The site on this target, an AlpA family phage regulatory protein from Marivivens, posed a problem of mixed chemistry. Its helices and loops presented leucine, isoleucine, alanine and tyrosine among threonines and charged side chains, so a binder had to cover nonpolar surface without stranding polar groups away from water. The binder was a nanobody (VHH) of 113 residues. Nothing here was measured; every structure and outcome was computed.

Target sequence: MRPTRIIRLKEALYRTGYTRAGWYRAMHRDPLFPQPVKLSERCIGFREADIDALIERLTTQAAEGVRDA

Starting nanobody: DVQLQASGGGSVQAGGSLRLSCVASQNNVNFTWMGWYRQVPGSQRERVALILGVRIIYAGSVEGRFTISRDNAKNSIYLQMNNLKPEDSAVYYCRAYSDDDYWGQGTQVTVSS

The predicted pose of the binder on its target:
Amino acid sequence: MRPTRIIRLKEALYRTGYTRAGWYRAMHRDPLFPQPVKLSERCIGFREADIDALIERLTTQAAEGVRDA
Amino acid sequence: DVQLQASGGGSVQAGGSLRLSCVASQNNVNFTWMGWYRQVPGSQRERVALILGVRIIYAGSVEGRFTISRDNAKNSIYLQMNNLKPEDSAVYYCRAYSDDDYWGQGTQVTVSS
């Protein structure tokens, strides 16, 4: 088990079911969405724990059965 | 606007099977998650099954009897319901999320004892 893992965007999309476009829309819309970790000048990733937390939040949202407009 | 069309409901005897289908009106919308919910009049909708990324989750009351599946090419989900019980009688709704929440029109499932 690795102590801390950085997940690149492609893997984050695969795990969560987001498209790239949907990911960036969610990131800009929701301040609680996983925030990028700068790996180099033009390279980012995301903490695995934040990805896991996102999945948990989406699962909870889906469990609550909130009606839409 | 995306529309979800649920179908496959009907009346069966206890112990029978039904297969529900839910098809999105547009193939170019990619949903983060999709699921099945059910509602008895006067109650809140409850989650029956969910596909979220690589995860599948069932309500405890249907585990082992119901199976959700997804066809990404058709933007569709299905619910195979085996060993149906009278308490499974409800209107079943599909739901999908992609920036917004989308609900399908319900399909009635009625299980006679």

Residues were numbered sequentially along each chain, not by an antibody scheme. In the starting model, the binder's CDR1 lay against target Tyr18, Thr19 and Ala62, its CDR2 mainly covered the helix from Ile55 to Ala62, and its CDR3 reached Arg25 and Arg29. Each mutant was made from, and compared with, the parent sequence, meaning the best design up to that point.

## Mutant 1: p.Asp99Glu

Following p.Asp99Glu, the modelled complex was about equally stable. In the binder's CDR3, Asp99 rested against target Arg25 and formed salt bridges with Arg25 and Arg29, and glutamate did the same. The flexible arginines probably accommodated the extra methylene while keeping the charges paired. Asp99 was retained.

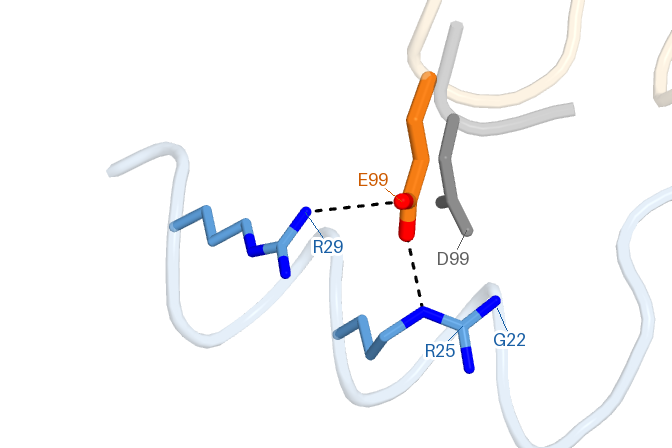
Close-up of p.Asp99Glu, with the old side chain in gray, the new one in orange and target Gly22, Arg25 and Arg29 in blue. Dashes in these pictures mark polar contacts in a single prediction; some don't hold up in repeat predictions, and the text doesn't count them.

## Mutant 2: p.Phe31Leu

After p.Phe31Leu, the binder was predicted to hold the target more loosely than the parent sequence did. Phe31 in CDR1 only grazed target Gly17, and the mutant could not be placed reliably. So faint a contact did not explain the loss, although the aromatic ring may have helped to shape its own loop.

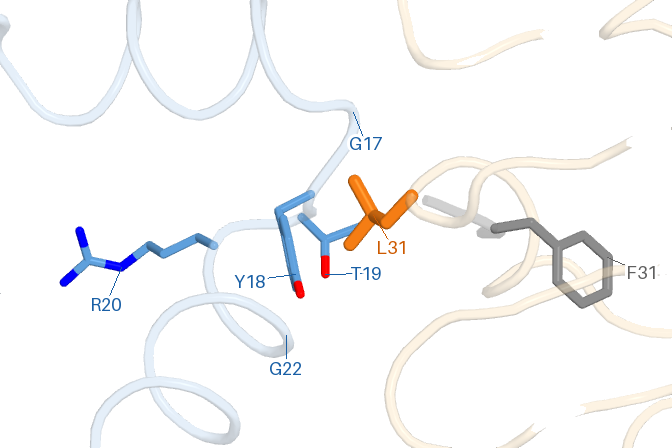
The p.Phe31Leu mutant laid onto the parent's pose, with target Gly17, Tyr18 and Thr19.

## Mutant 3: p.Asp101Tyr

Our model suggested that p.Asp101Tyr greatly hindered recognition of the target. Asp101 in CDR3 had no lasting contact with the target, yet exchanging this small acid for a bulky phenol left no dependable binding geometry. The contacts offered no explanation, and the replacement was dropped.

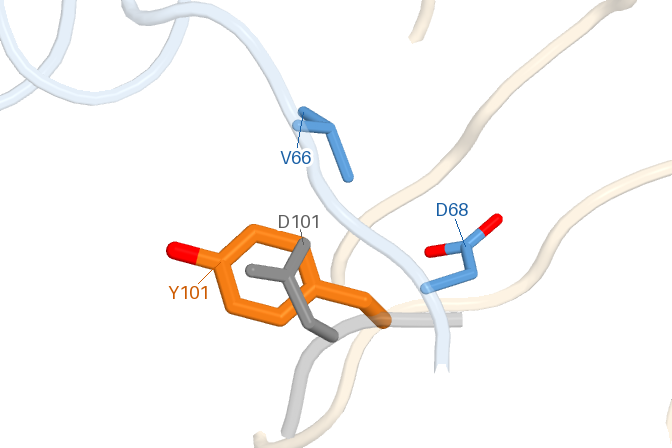
The p.Asp101Tyr replacement, with target Val66 and Asp68.

## Mutant 4: p.Leu52Phe

On this prediction, p.Leu52Phe would make binding much weaker. Leu52 in CDR2 sat against Leu58 and Thr59 of the target helix, whereas the mutant's position was uncertain. Phenylalanine preserved the hydrophobic character, so its larger, flat ring was probably a poor match for a surface that had accepted a branched aliphatic chain.

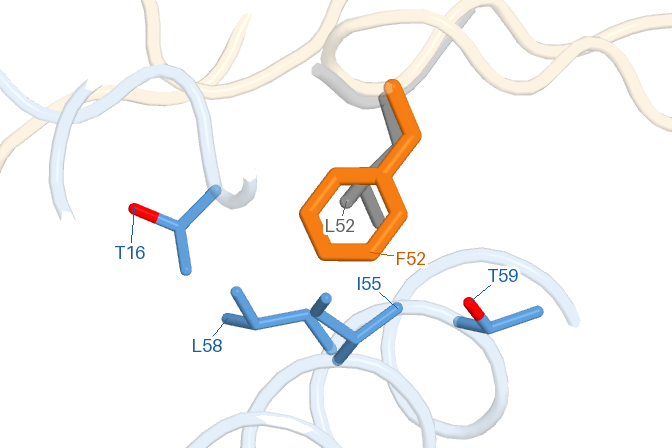
The p.Leu52Phe mutant superposed on the parent's pose, with target Ile55, Leu58 and Thr59.

## Mutant 5: p.Asp101Leu

The computed effect of p.Asp101Leu on binding was strongly negative. The binder's aspartate had no persistent target partner to lose, and the leucine mutant gave no trustworthy pose in which to look for new ones. Why this exchange of a charged group for a nonpolar one cost so much remained unclear.

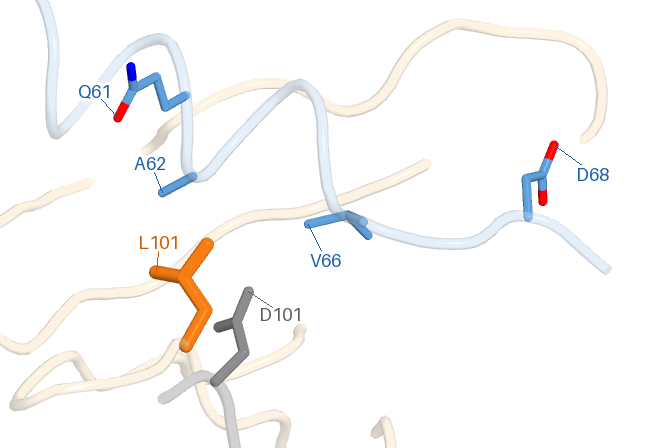
The p.Asp101Leu replacement, with target Gln61, Ala62, Val66 and Asp68.

## Mutant 6: p.Asp99Tyr

Applied to the parent sequence, p.Asp99Tyr strongly disfavored predicted binding. It removed the binder carboxylate that had paired with target Arg25 and Arg29, and no convincing complex emerged. Since glutamate had been tolerated here, loss of the negative charge was the likeliest cause, though the bulk of the ring may have contributed.

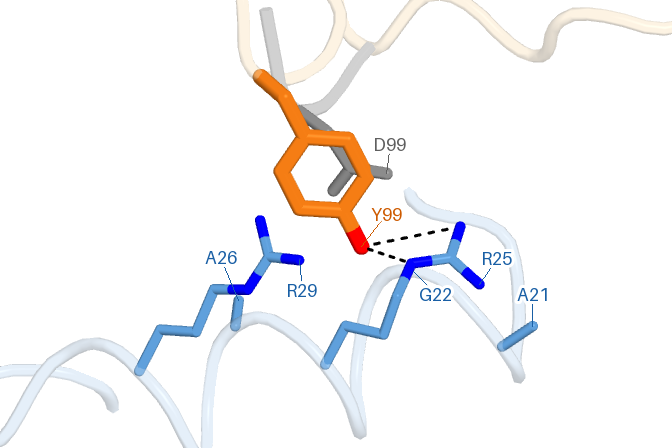
The p.Asp99Tyr replacement, with target Gly22, Arg25, Ala26 and Arg29.

## Mutant 7: p.Gly53Phe

Following p.Gly53Phe, the predicted complex was far less stable. Gly53 in CDR2 had lightly brushed target Tyr14, Arg15, Thr16 and Gly17, while the mutant had no well-defined placement. Those light contacts need not have meant spare room: a benzyl group may have collided with the target or disturbed a turn that suited glycine.

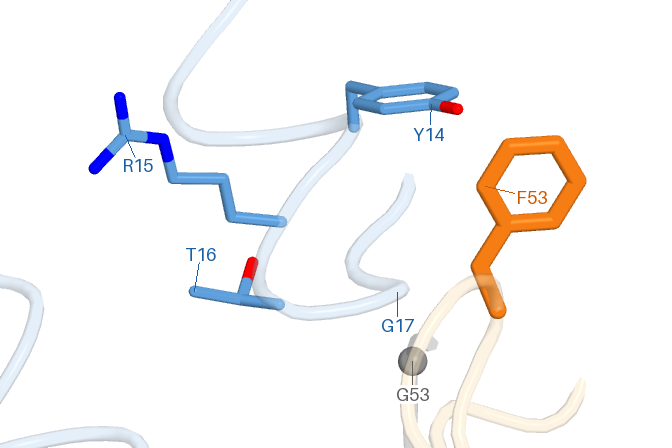
The p.Gly53Phe replacement, with target Tyr14, Arg15, Thr16 and Gly17.

## Mutant 8: p.Asn30Gly

After p.Asn30Gly, the binder was expected to hold the target more tightly than the parent sequence did. Asn30 in CDR1 had leaned on target Thr19, which glycine only skimmed, so added contact did not account for the gain. Glycine may have let the loop relax, or spared an amide the cost of shedding water. The replacement was carried forward.

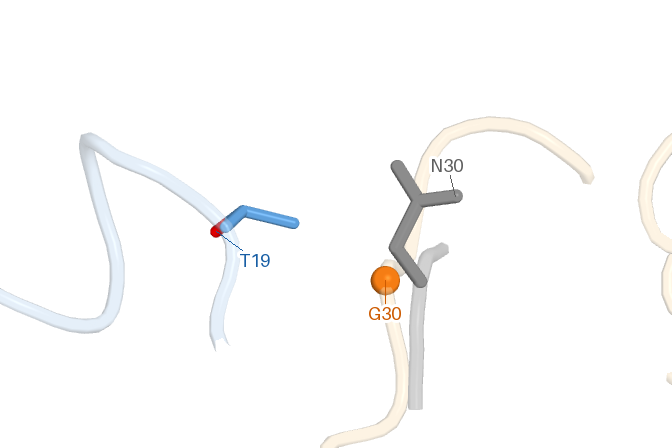
The p.Asn30Gly replacement, with target Thr19.

## Mutant 9: p.Thr32Ile

Our model suggested that p.Thr32Ile hindered recognition of the target. Thr32 in CDR1 lay against target Tyr18, and isoleucine kept that contact while also reaching Leu58. The wider contact brought no net benefit, perhaps because the longer branch crowded the space between these target residues. The replacement was not kept.

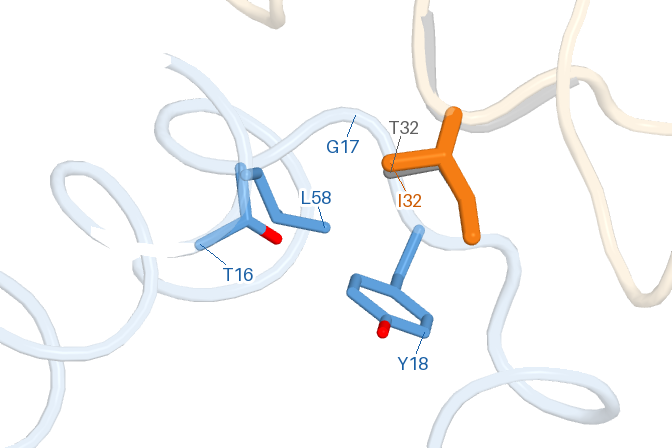
The p.Thr32Ile replacement, with target Thr16, Gly17, Tyr18 and Leu58.

## Mutant 10: p.Thr32Val

On this prediction, p.Thr32Val would make binding stronger. Like threonine, valine packed against target Tyr18, presenting nearly the same shape with a methyl in place of the hydroxyl. Together with the isoleucine result, this suggested a preference for a nonpolar side chain within a tight size limit. Val32 joined Gly30 in the parent sequence.

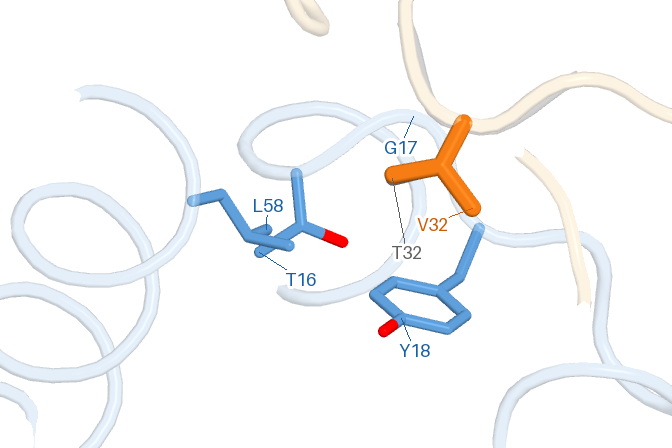
The p.Thr32Val replacement, with target Thr16, Gly17, Tyr18 and Leu58.

## Mutant 11: p.Leu52Thr

The predicted effect of p.Leu52Thr on binding was strongly negative. The binder's leucine had covered target Leu58 and Thr59, but with threonine the complex could not be modelled with any certainty. Shorter and more polar, threonine probably could not supply the same hydrophobic cover.

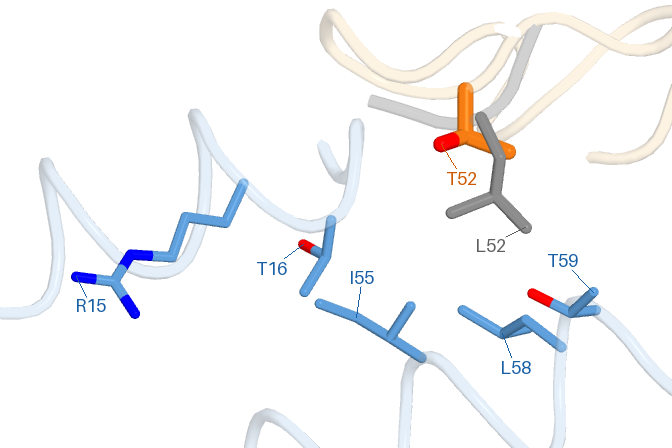
The p.Leu52Thr mutant laid onto the parent's pose, with target Ile55, Leu58 and Thr59.

## Mutant 12: p.Leu52Gln

Applied to the parent sequence, p.Leu52Gln heavily disfavored binding in the model. No reliable arrangement replaced the packing of the binder's leucine against target Leu58 and Thr59. Glutamine had enough length, but would presumably have buried a polar amide. The losses with phenylalanine, threonine and glutamine together implied that both shape and hydrophobicity mattered here.

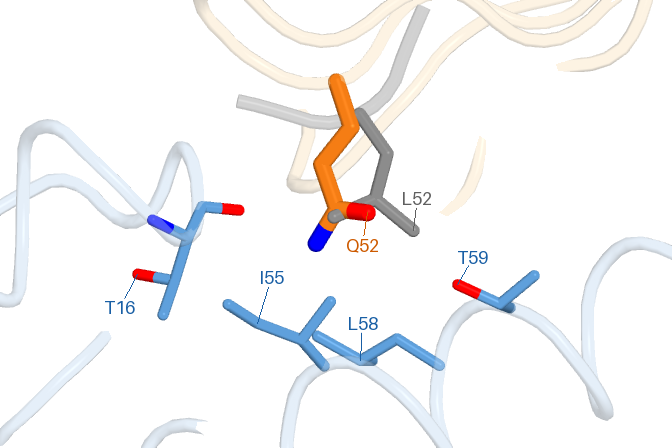
The p.Leu52Gln mutant superposed on the parent's pose, with target Ile55, Leu58 and Thr59.

## Mutant 13: p.Asp101Ile

Following p.Asp101Ile, the modelled complex was more stable. Whereas the aspartate had lacked a consistent partner, Ile101 settled against target Gln61. Packing also appeared elsewhere, with binder Val54 meeting target Arg15, binder Asp99 meeting Arg29 and binder Trp103 meeting Val66.

Hydrophobicity alone seemed insufficient as a reason, because leucine and tyrosine had fared so poorly here. Isoleucine's branching next to the backbone may have steadied CDR3 in a useful conformation. However, those earlier mutants lacked Gly30 and Val32, so the background may also have mattered. Ile101 was carried forward.

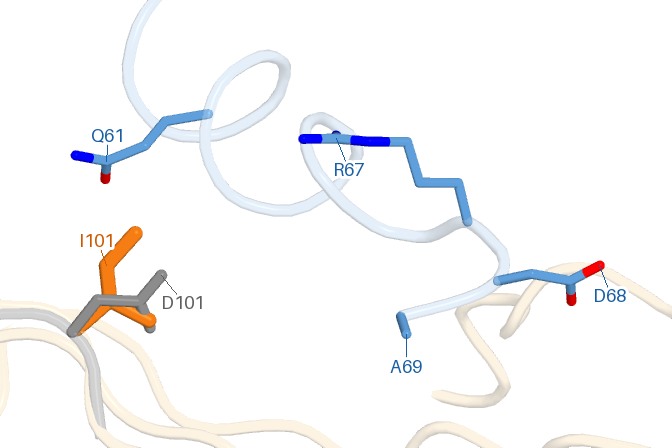
The p.Asp101Ile replacement, with target Gln61, Arg67, Asp68 and Ala69.

## Mutant 14: p.Arg95Ser

After p.Arg95Ser, the binder was predicted to hold the target far more loosely than the parent sequence did. In that parent, Arg95 of CDR3 hydrogen-bonded to the backbone of target Ala62 and Glu64; the mutant yielded no credible pose. Serine was probably too short to reach the carbonyl oxygens that had been available to arginine's guanidinium group.

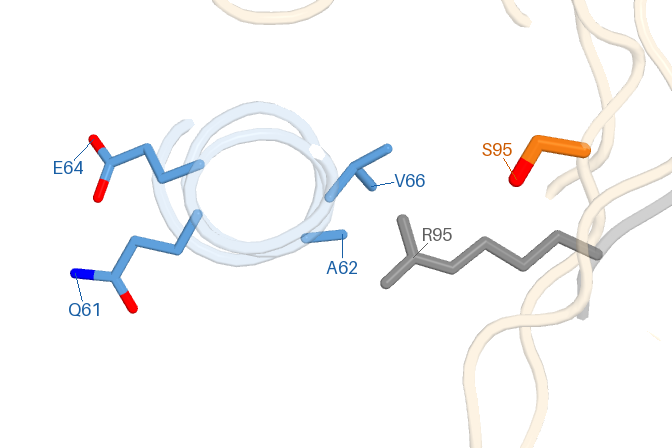
The p.Arg95Ser replacement, with target Gln61, Ala62, Glu64 and Val66.

## Mutant 15: p.Tyr97Arg

Our model suggested that p.Tyr97Arg impaired recognition of the target. Tyr97 in CDR3 had rested on target Leu58 and Gln61. Arginine still met Leu58 but traded the packing against Gln61 for a hydrogen bond, and binder Asp99 no longer packed against target Arg29. The new bond apparently did not repay the lost packing, and an added positive charge may have been unwelcome near the target's arginines.

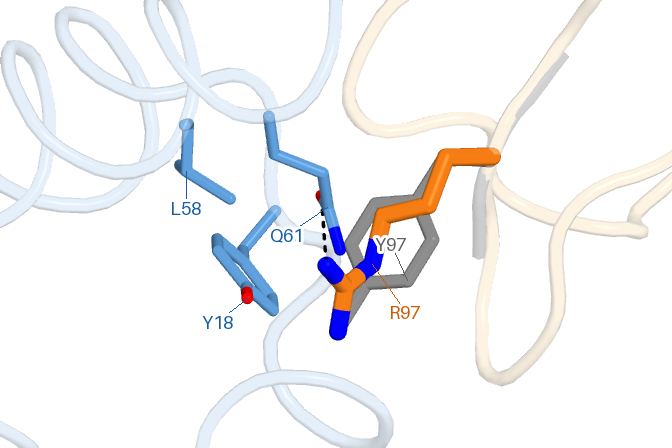
The p.Tyr97Arg replacement, with target Tyr18, Leu58 and Gln61.

## Mutant 16: p.Phe31Gln

On this prediction, p.Phe31Gln would make binding much weaker. The binder's Phe31 made only glancing contact with target Gly17, and the mutant's orientation was unresolved. As with leucine, direct contacts did not explain the result. The larger loss with a polar side chain was consistent with the ring serving as a hydrophobic support for CDR1.

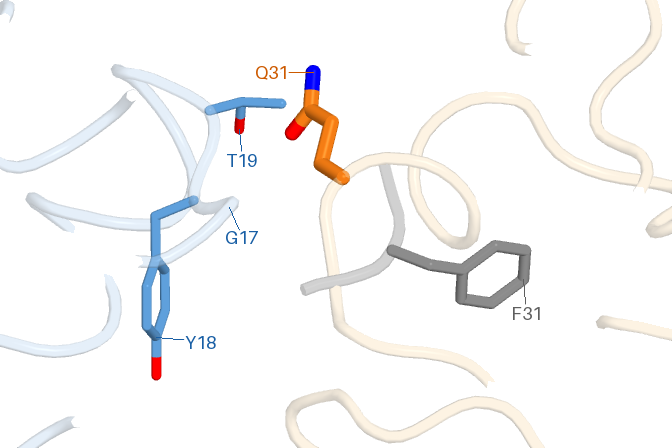
The p.Phe31Gln mutant laid onto the parent's pose, with target Gly17, Tyr18 and Thr19.

## The resulting design

The best design was p.Asn30Gly/p.Thr32Val/p.Asp101Ile. It was predicted to bind far better than the starting nanobody, and its interface was modelled with confidence.

Final sequence: DVQLQASGGGSVQAGGSLRLSCVASQNNVGFVWMGWYRQVPGSQRERVALILGVRIIYAGSVEGRFTISRDNAKNSIYLQMNNLKPEDSAVYYCRAYSDDIYWGQGTQVTVSS

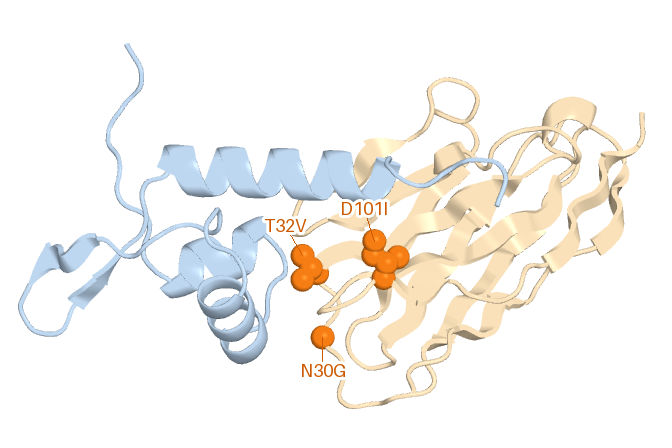
The whole final complex, with the target in pale blue, the binder in pale orange and the side chains that differ from the start as orange spheres.

## What the target asked of a binder

The predictions favored closely fitted nonpolar cover for the target helix around Leu58 to Ala62, supplied by binder Val32, Trp33, Leu50, Leu52, Tyr97 and Ile101. Among the side chains tried, they preferred leucine at binder position 52, compact valine at 32, aromatic tyrosine at 97 and beta-branched isoleucine at 101. Binder Val54 extended the packing to target Tyr14 and Arg15, and framework Tyr37 and Trp103 extended it to Val66.

For polar contacts, the predictions favored a long hydrogen-bond donor at binder position 95, where arginine reached the target backbone, and an acid of either length at 99, facing target Arg25 and Arg29. Binder Trp33, Tyr37 and Arg47 also formed hydrogen bonds, though they were never varied. Where the binder touched the target only lightly, glycine was preferred at 30 and 53 and phenylalanine at 31.

The models argued against aromatic bulk at binder positions 52, 53, 99 and 101, polar side chains at 31 and 52, a short residue at 95 and arginine at 97. They also cautioned against treating similar hydrophobic residues as interchangeable: isoleucine did not match valine at 32, and leucine, in an earlier background, did not match isoleucine at 101.